# Reading a minibinder interface on dihydrofolate reductase

An arginine projects from a loop of dihydrofolate reductase from Tissierellia, placing a positive charge beside a patch of nonpolar side chains. This enzyme is our target, and its partner is a helical minibinder of 66 residues.

Target sequence: MFAIVNVDENWGIGADNDMLVHLKSDLEFFKETTMGKLILMGRKTYETLPDKKPLPGRRNVILTRSDINPEGYEVIHSPEKAMEIYSEMNPDDFAIIGGAEVYKMFLPYCEKAIITKTHTAFERVEKYFPNLDEYEDWEIESEGETVEDPQIDYHIVVYKNNNVKKWDGVKF

Starting binder sequence: MSPLRRAVRAFEEDEEARRRFVRLYRENFEALEAFVRRWYEERGLGEEVKFGDLLFDLMDRFDEQQ

Every structure and binding outcome here is a computer prediction, and none is measured. Each candidate makes one substitution in the running best, which at first is the starting design.

## 1. N28->S

Binder N28 sits in a loop and grazes target Y135. The serine variant is predicted to associate far less readily than the running best. It has no reliable modelled placement, and so faint an original contact does not explain the loss. N28 stays.

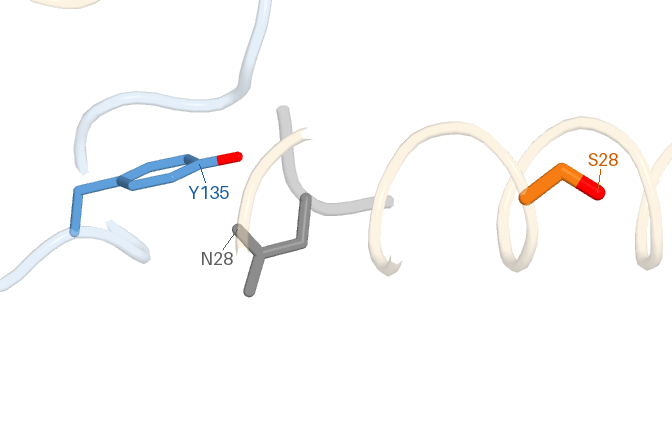
N28->S laid onto the earlier pose near target Y135, with the old side chain gray, the new one orange and target residues blue. Dashes in these pictures mark polar contacts in a single prediction; only those that persist from model to model count as bonds in the text.

## 2. D60->E

Binder D60, in helix 4, lies near the like charge of target E101. With D60->E, the predicted hold on the target tightens, and this candidate becomes the running best.

E60 rests against target T64 and R65, hydrogen bonding to T64 and to the R65 backbone. Elsewhere, binder F29 trades target L107 and P130 for M105, and binder R26 leaves target Y128. The extra methylene probably lets the carboxylate reach partners that aspartate cannot.

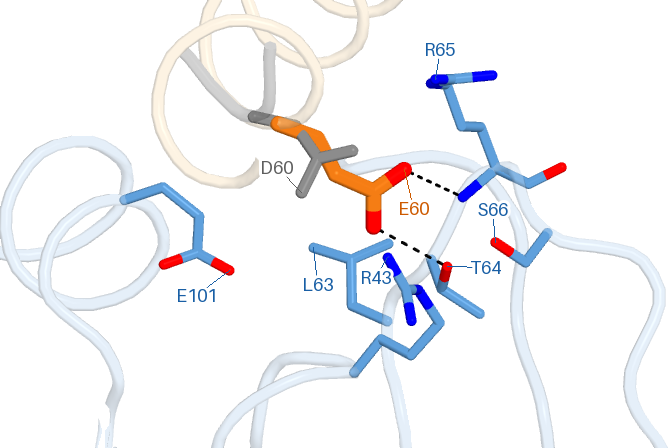
D60->E with target T64, R65 and E101.

## 3. D57->I

Binder D57, in helix 4, lies against target R65 and forms a salt bridge with it. Built from the running best, the isoleucine variant is predicted to be much the weaker binder and is set aside. No dependable complex emerges, plausibly because a hydrocarbon side chain cannot pair with the arginine's charge.

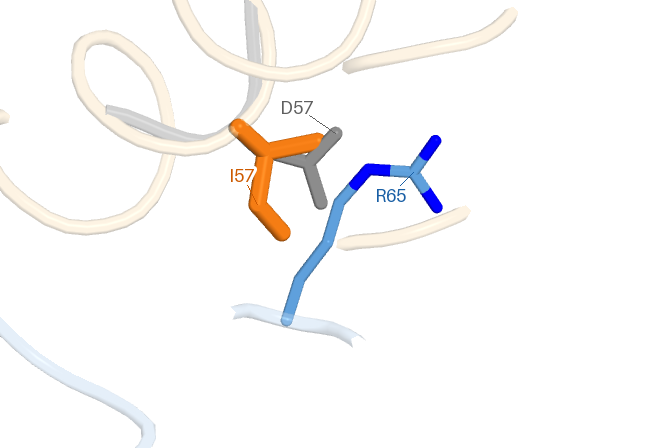
D57->I laid onto the earlier pose beside target R65.

## 4. D53->P

Binder D53, early in helix 4, only brushes target S78 and P79. The proline variant is expected to associate far less readily, so D53 stays.

P53 lightly touches the same residues and target E80. Binder K50 loses its packing and salt bridge with E80, and binder R37 moves away from target K165. Proline restricts the backbone and lacks an amide hydrogen, so it may distort the start of the helix and the loop before it.

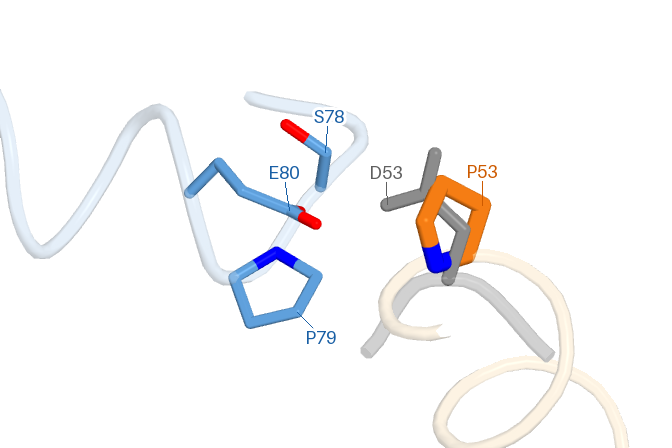
D53->P with target S78, P79 and E80.

## 5. R61->L

Binder R61, in helix 4, has no persistent target contact in the running best. With R61->L, the modelled hold loosens, and the substitution is dropped.

L61 packs against target R65, but binder D57 loses its salt bridge to that arginine, and binder E60 now sits near the like charge of target E101. The added packing seems a poor trade for the disturbed charge pairing.

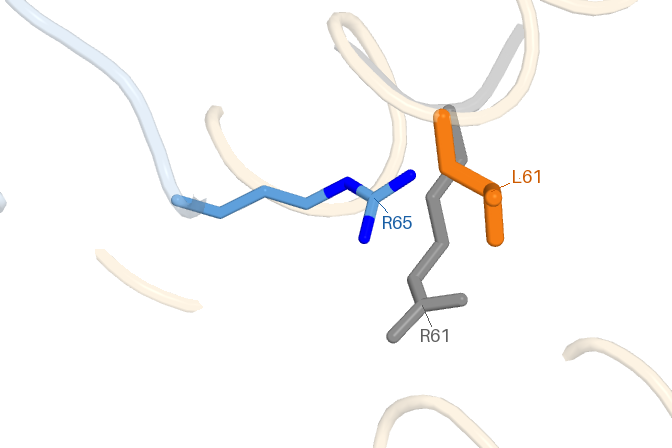
R61->L with target R65.

## 6. E60->Q

Binder E60 lies against target T64 and R65, hydrogen bonding to the first and to the backbone of the second. The glutamine variant is computed to be by far the weaker binder, so E60 stays.

Its position on the target is uncertain. Glutamine has nearly the same reach as glutamate and can also form hydrogen bonds, which suggests that negative charge matters here along with length.

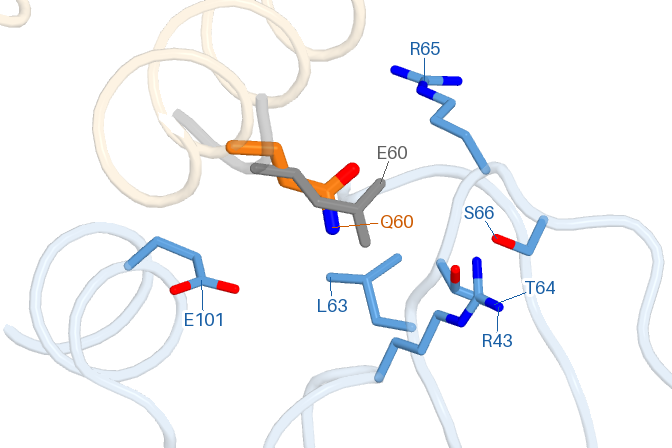
E60->Q with target R43, T64, R65 and E101.

## 7. Q66->Y

Q66, the binder's last residue, skims target E126 and K127. The tyrosine variant is predicted to associate less readily and is not kept. The ring touches the same pair just as lightly, while binder F56 gains contact with target E101. These contacts leave the decline unexplained.

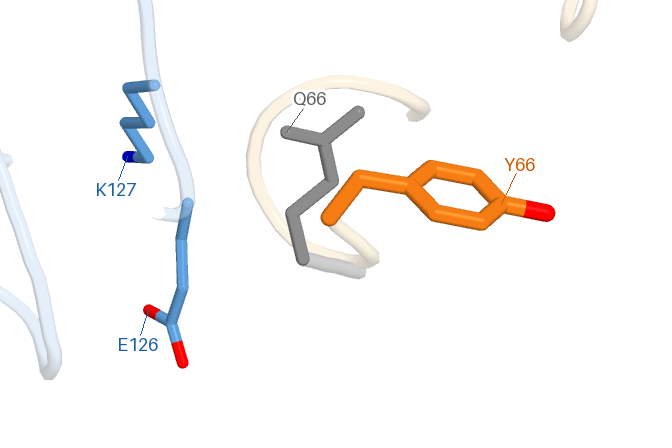
Q66->Y with target E126 and K127.

## 8. G52->V

Binder G52, in helix 4, makes glancing contact with target P79, M105 and F172. With G52->V, the predicted hold loosens sharply, and glycine stays.

V52 reaches target W167, while binder M59 loses contact with target K104. A branched side chain probably needs more room than this spot offers and shifts the helix, so a new nonpolar contact need not be a net gain.

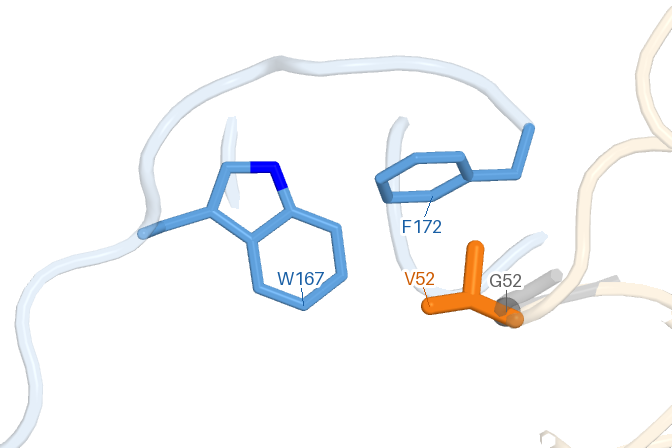
G52->V with target W167 and F172.

## 9. N28->D

In the running best, binder loop residue N28 has no lasting contact with the target. The aspartate variant is predicted to be much the stronger binder and becomes the running best.

D28 itself only grazes target Y135. Its neighbor F29, however, gives up target M105, regains L107 and P130, and makes a backbone hydrogen bond to Y135. Aspartate may settle the loop in a shape that seats F29 well, in a way that neutral asparagine and serine do not.

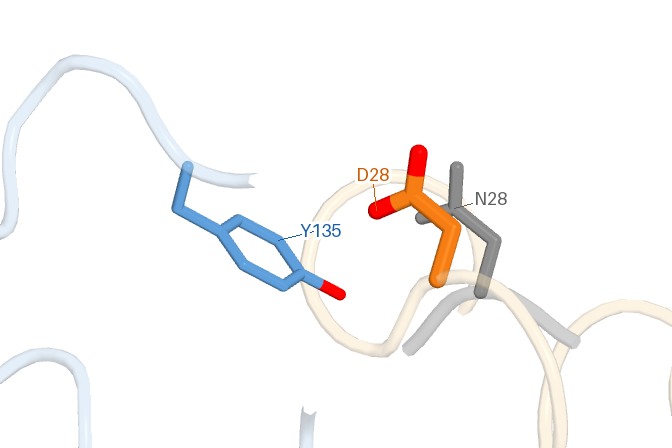
N28->D with target Y135.

## 10. F56->H

Binder F56, in helix 4, nestles among target L63, T64, P79, E101, V102 and M105. The histidine variant is expected to associate far less readily and is discarded. No trustworthy bound arrangement is found. Histidine is also aromatic, but its smaller, more polar ring probably fills this largely nonpolar patch poorly and is costlier to take out of water.

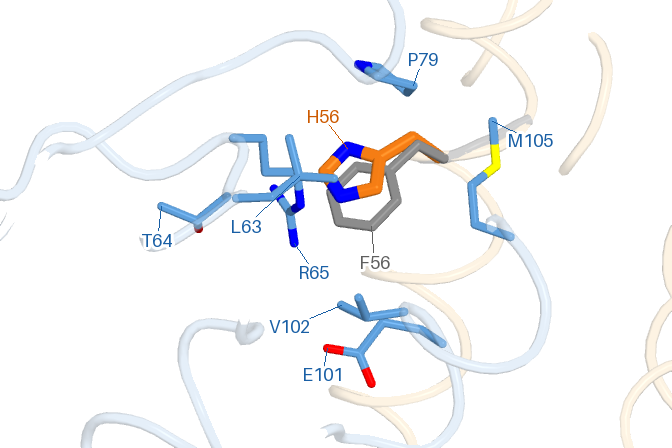
F56->H laid onto the earlier pose among target L63, T64, P79, V102 and M105.

## 11. E64->K

Binder E64, in helix 4, forms salt bridges with target R43 and R65 and leans on K44. With E64->K, the computed hold loosens greatly, and the substitution is rejected. The variant cannot be placed with confidence. The likely cause is repulsion, since lysine brings a positive charge to an already positive cluster.

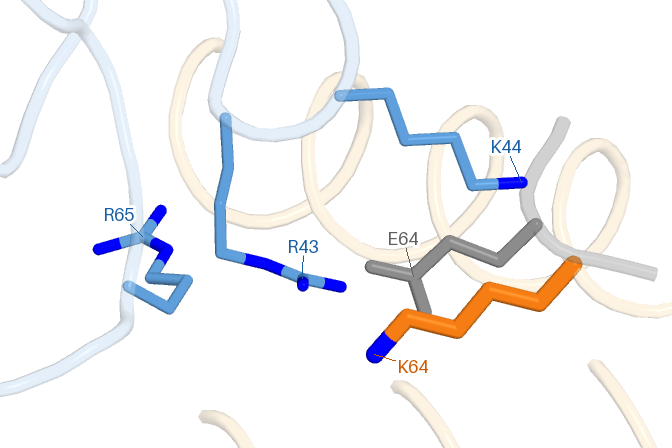
E64->K with target R43, K44 and R65.

## 12. E33->V

Binder E33, in helix 3, forms a salt bridge with target K165. The valine variant is modelled as a far weaker binder than the running best, so E33 stays.

V33 finds no steady partner, and binder F29 loses its packing against target L107, P108 and P130. The salt bridge may anchor the helix that presents F29, although valine's low preference for helices could also contribute.

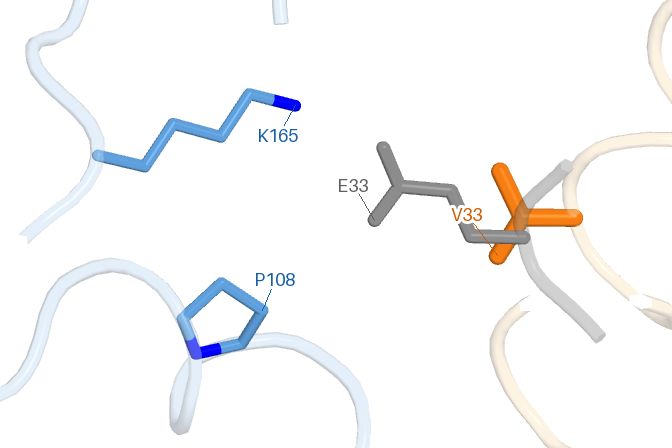
E33->V with target P108 and K165.

## 13. Y25->F

Binder Y25, in helix 2, hydrogen bonds to the backbone of target E101 and meets target K104 through packing and a backbone hydrogen bond. The phenylalanine variant is predicted to associate about as readily as the running best, which keeps Y25.

F25 preserves both interactions with K104 and packs against E101 in place of the hydrogen bond. The hydroxyl appears dispensable as long as the ring remains.

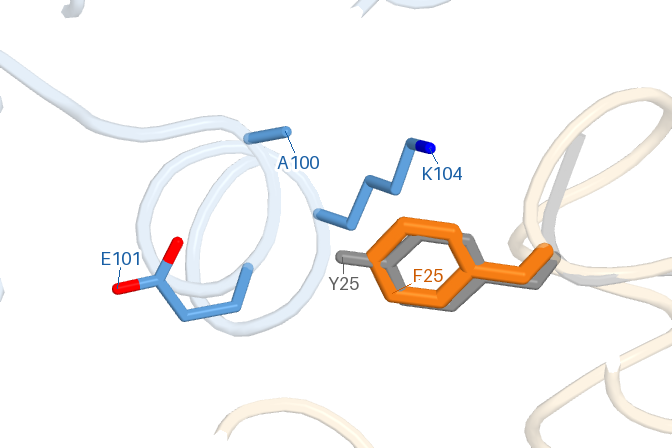
Y25->F with target A100, E101 and K104.

## 14. E60->R

Binder E60 has its packing and hydrogen bonds at target T64 and R65, and in this running best also a salt bridge to R65. With E60->R, the predicted hold loosens drastically, and glutamate is retained.

No convincing complex results. A bulky positive side chain probably repels R65, which agrees with the glutamine result in pointing to a need for an acid.

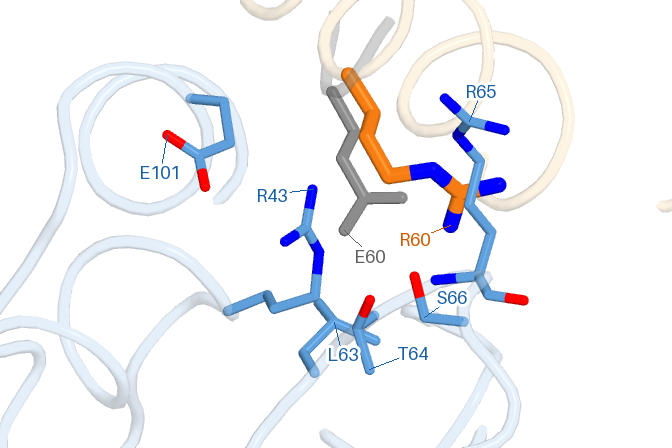
E60->R laid onto the earlier pose near target R43, T64 and R65.

## 15. G52->Y

Binder G52 lightly touches target P79, M105 and F172. The tyrosine variant is computed to be much the weaker binder and is not carried forward. It takes up no well-defined position on the target. As with valine, crowding is the likely reason, though glycine's backbone freedom may matter too.

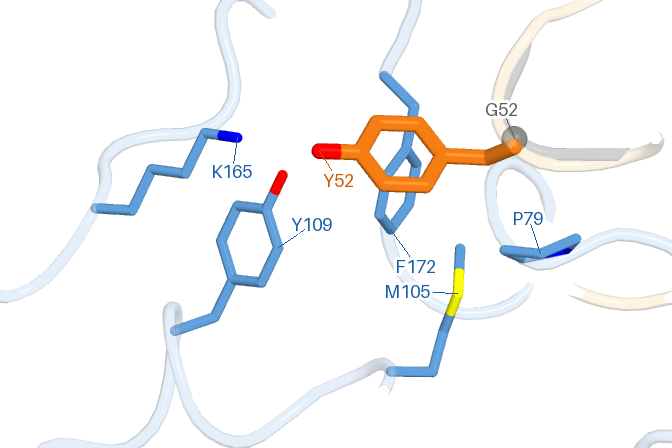
G52->Y laid onto the earlier pose near target P79, M105 and F172.

## 16. E64->L

Binder E64 pairs with the charges of target R43 and R65 and rests on K44. The leucine variant is predicted to associate more readily and becomes the running best.

L64 keeps the K44 contact without either salt bridge, and binder D28 gains a hydrogen bond to target Y135. Salt bridges can contribute little when they compete with water, and leucine may suit the hydrocarbon stem of K44. Being neutral, it also avoids the repulsion inferred for lysine at this position.

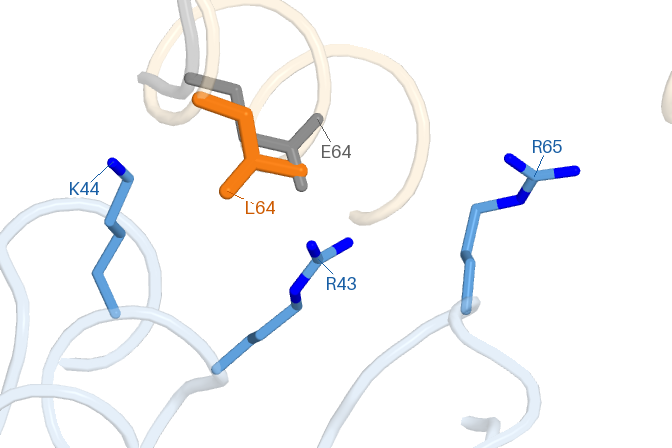
E64->L with target R43, K44 and R65.

## 17. G52->Y

With L64 now in the binder, G52 still skims target P79, M105 and F172. With G52->Y in this background, the expected hold again loosens severely, and glycine stays. The variant once more lacks a reliable placement, suggesting that the change farther along the helix makes no room for a ring here.

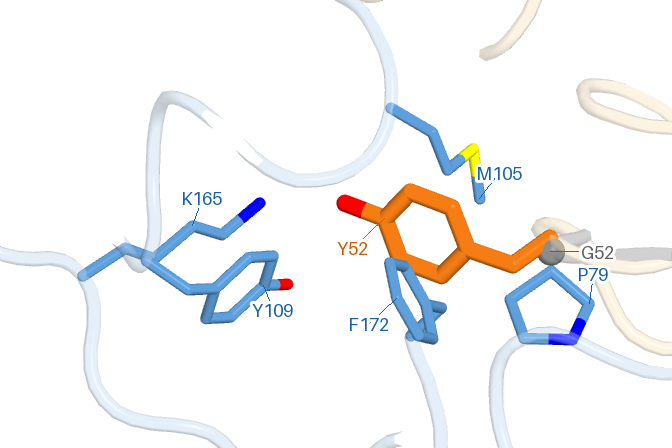
G52->Y laid onto the earlier pose among target P79, M105, Y109, K165 and F172.

## 18. D63->R

Binder D63, in helix 4, lies against target E101 and K127, close to the like charge of the first and in a salt bridge with the second. The arginine variant is predicted to be the weaker binder by a wide margin, so D63 stays.

Its bound arrangement is unresolved. Arginine could in principle pair with E101, but losing the salt bridge and facing target K127 and nearby K44 probably costs more.

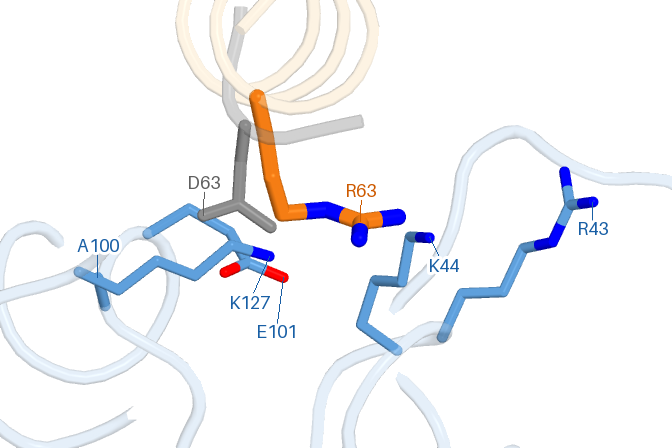
D63->R laid onto the earlier pose near target K44, E101 and K127.

## What this target wants from a binder

The best design overall is candidate 16, which carries N28->D/D60->E/E64->L and is predicted to bind far better than the start, with a confidently modelled interface.

Final binder sequence: MSPLRRAVRAFEEDEEARRRFVRLYREDFEALEAFVRRWYEERGLGEEVKFGDLLFDLMERFDLQQ

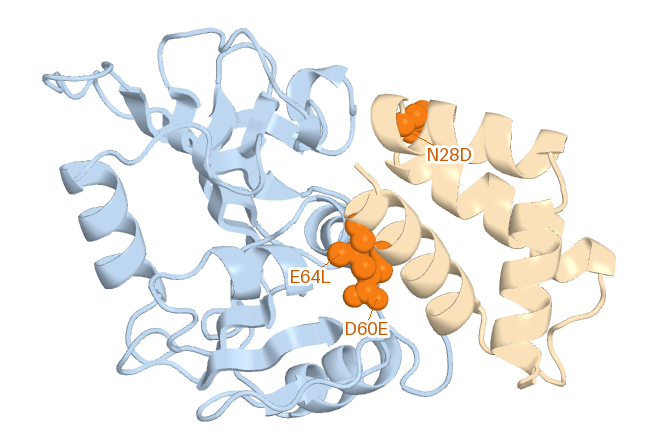
The whole final complex, with the target pale blue, the binder pale orange and side chains that differ from the start as orange spheres.

The predictions favor an interface built around two binder phenylalanines. F56 covers the patch formed by target L63, P79 and M105, where a large nonpolar ring is preferred to histidine. F29 lies among target K104, L107, P108, P130 and Y135. It is never substituted, but its seating appears to depend on the binder's aspartate at 28 and glutamate at 33, the latter paired with target K165. At binder position 25, tyrosine and phenylalanine serve about equally.

Around target R65, the predictions favor acids on the binder: aspartate at 57, and at 60 a glutamate, which supplies both charge and reach. They also favor keeping binder D63 opposite target K127. Not every nearby charge needs a partner, since leucine is preferred to glutamate at binder position 64.

The changes to avoid in the binder, by these predictions, are positive charges at 60, 63 or 64, neutral replacements for the acids at 33, 57 or 60, proline at 53, and bulk in place of glycine at 52. Serine at 28, leucine at 61 and tyrosine at 66 are also disfavored, so even positions with little direct contact deserve care.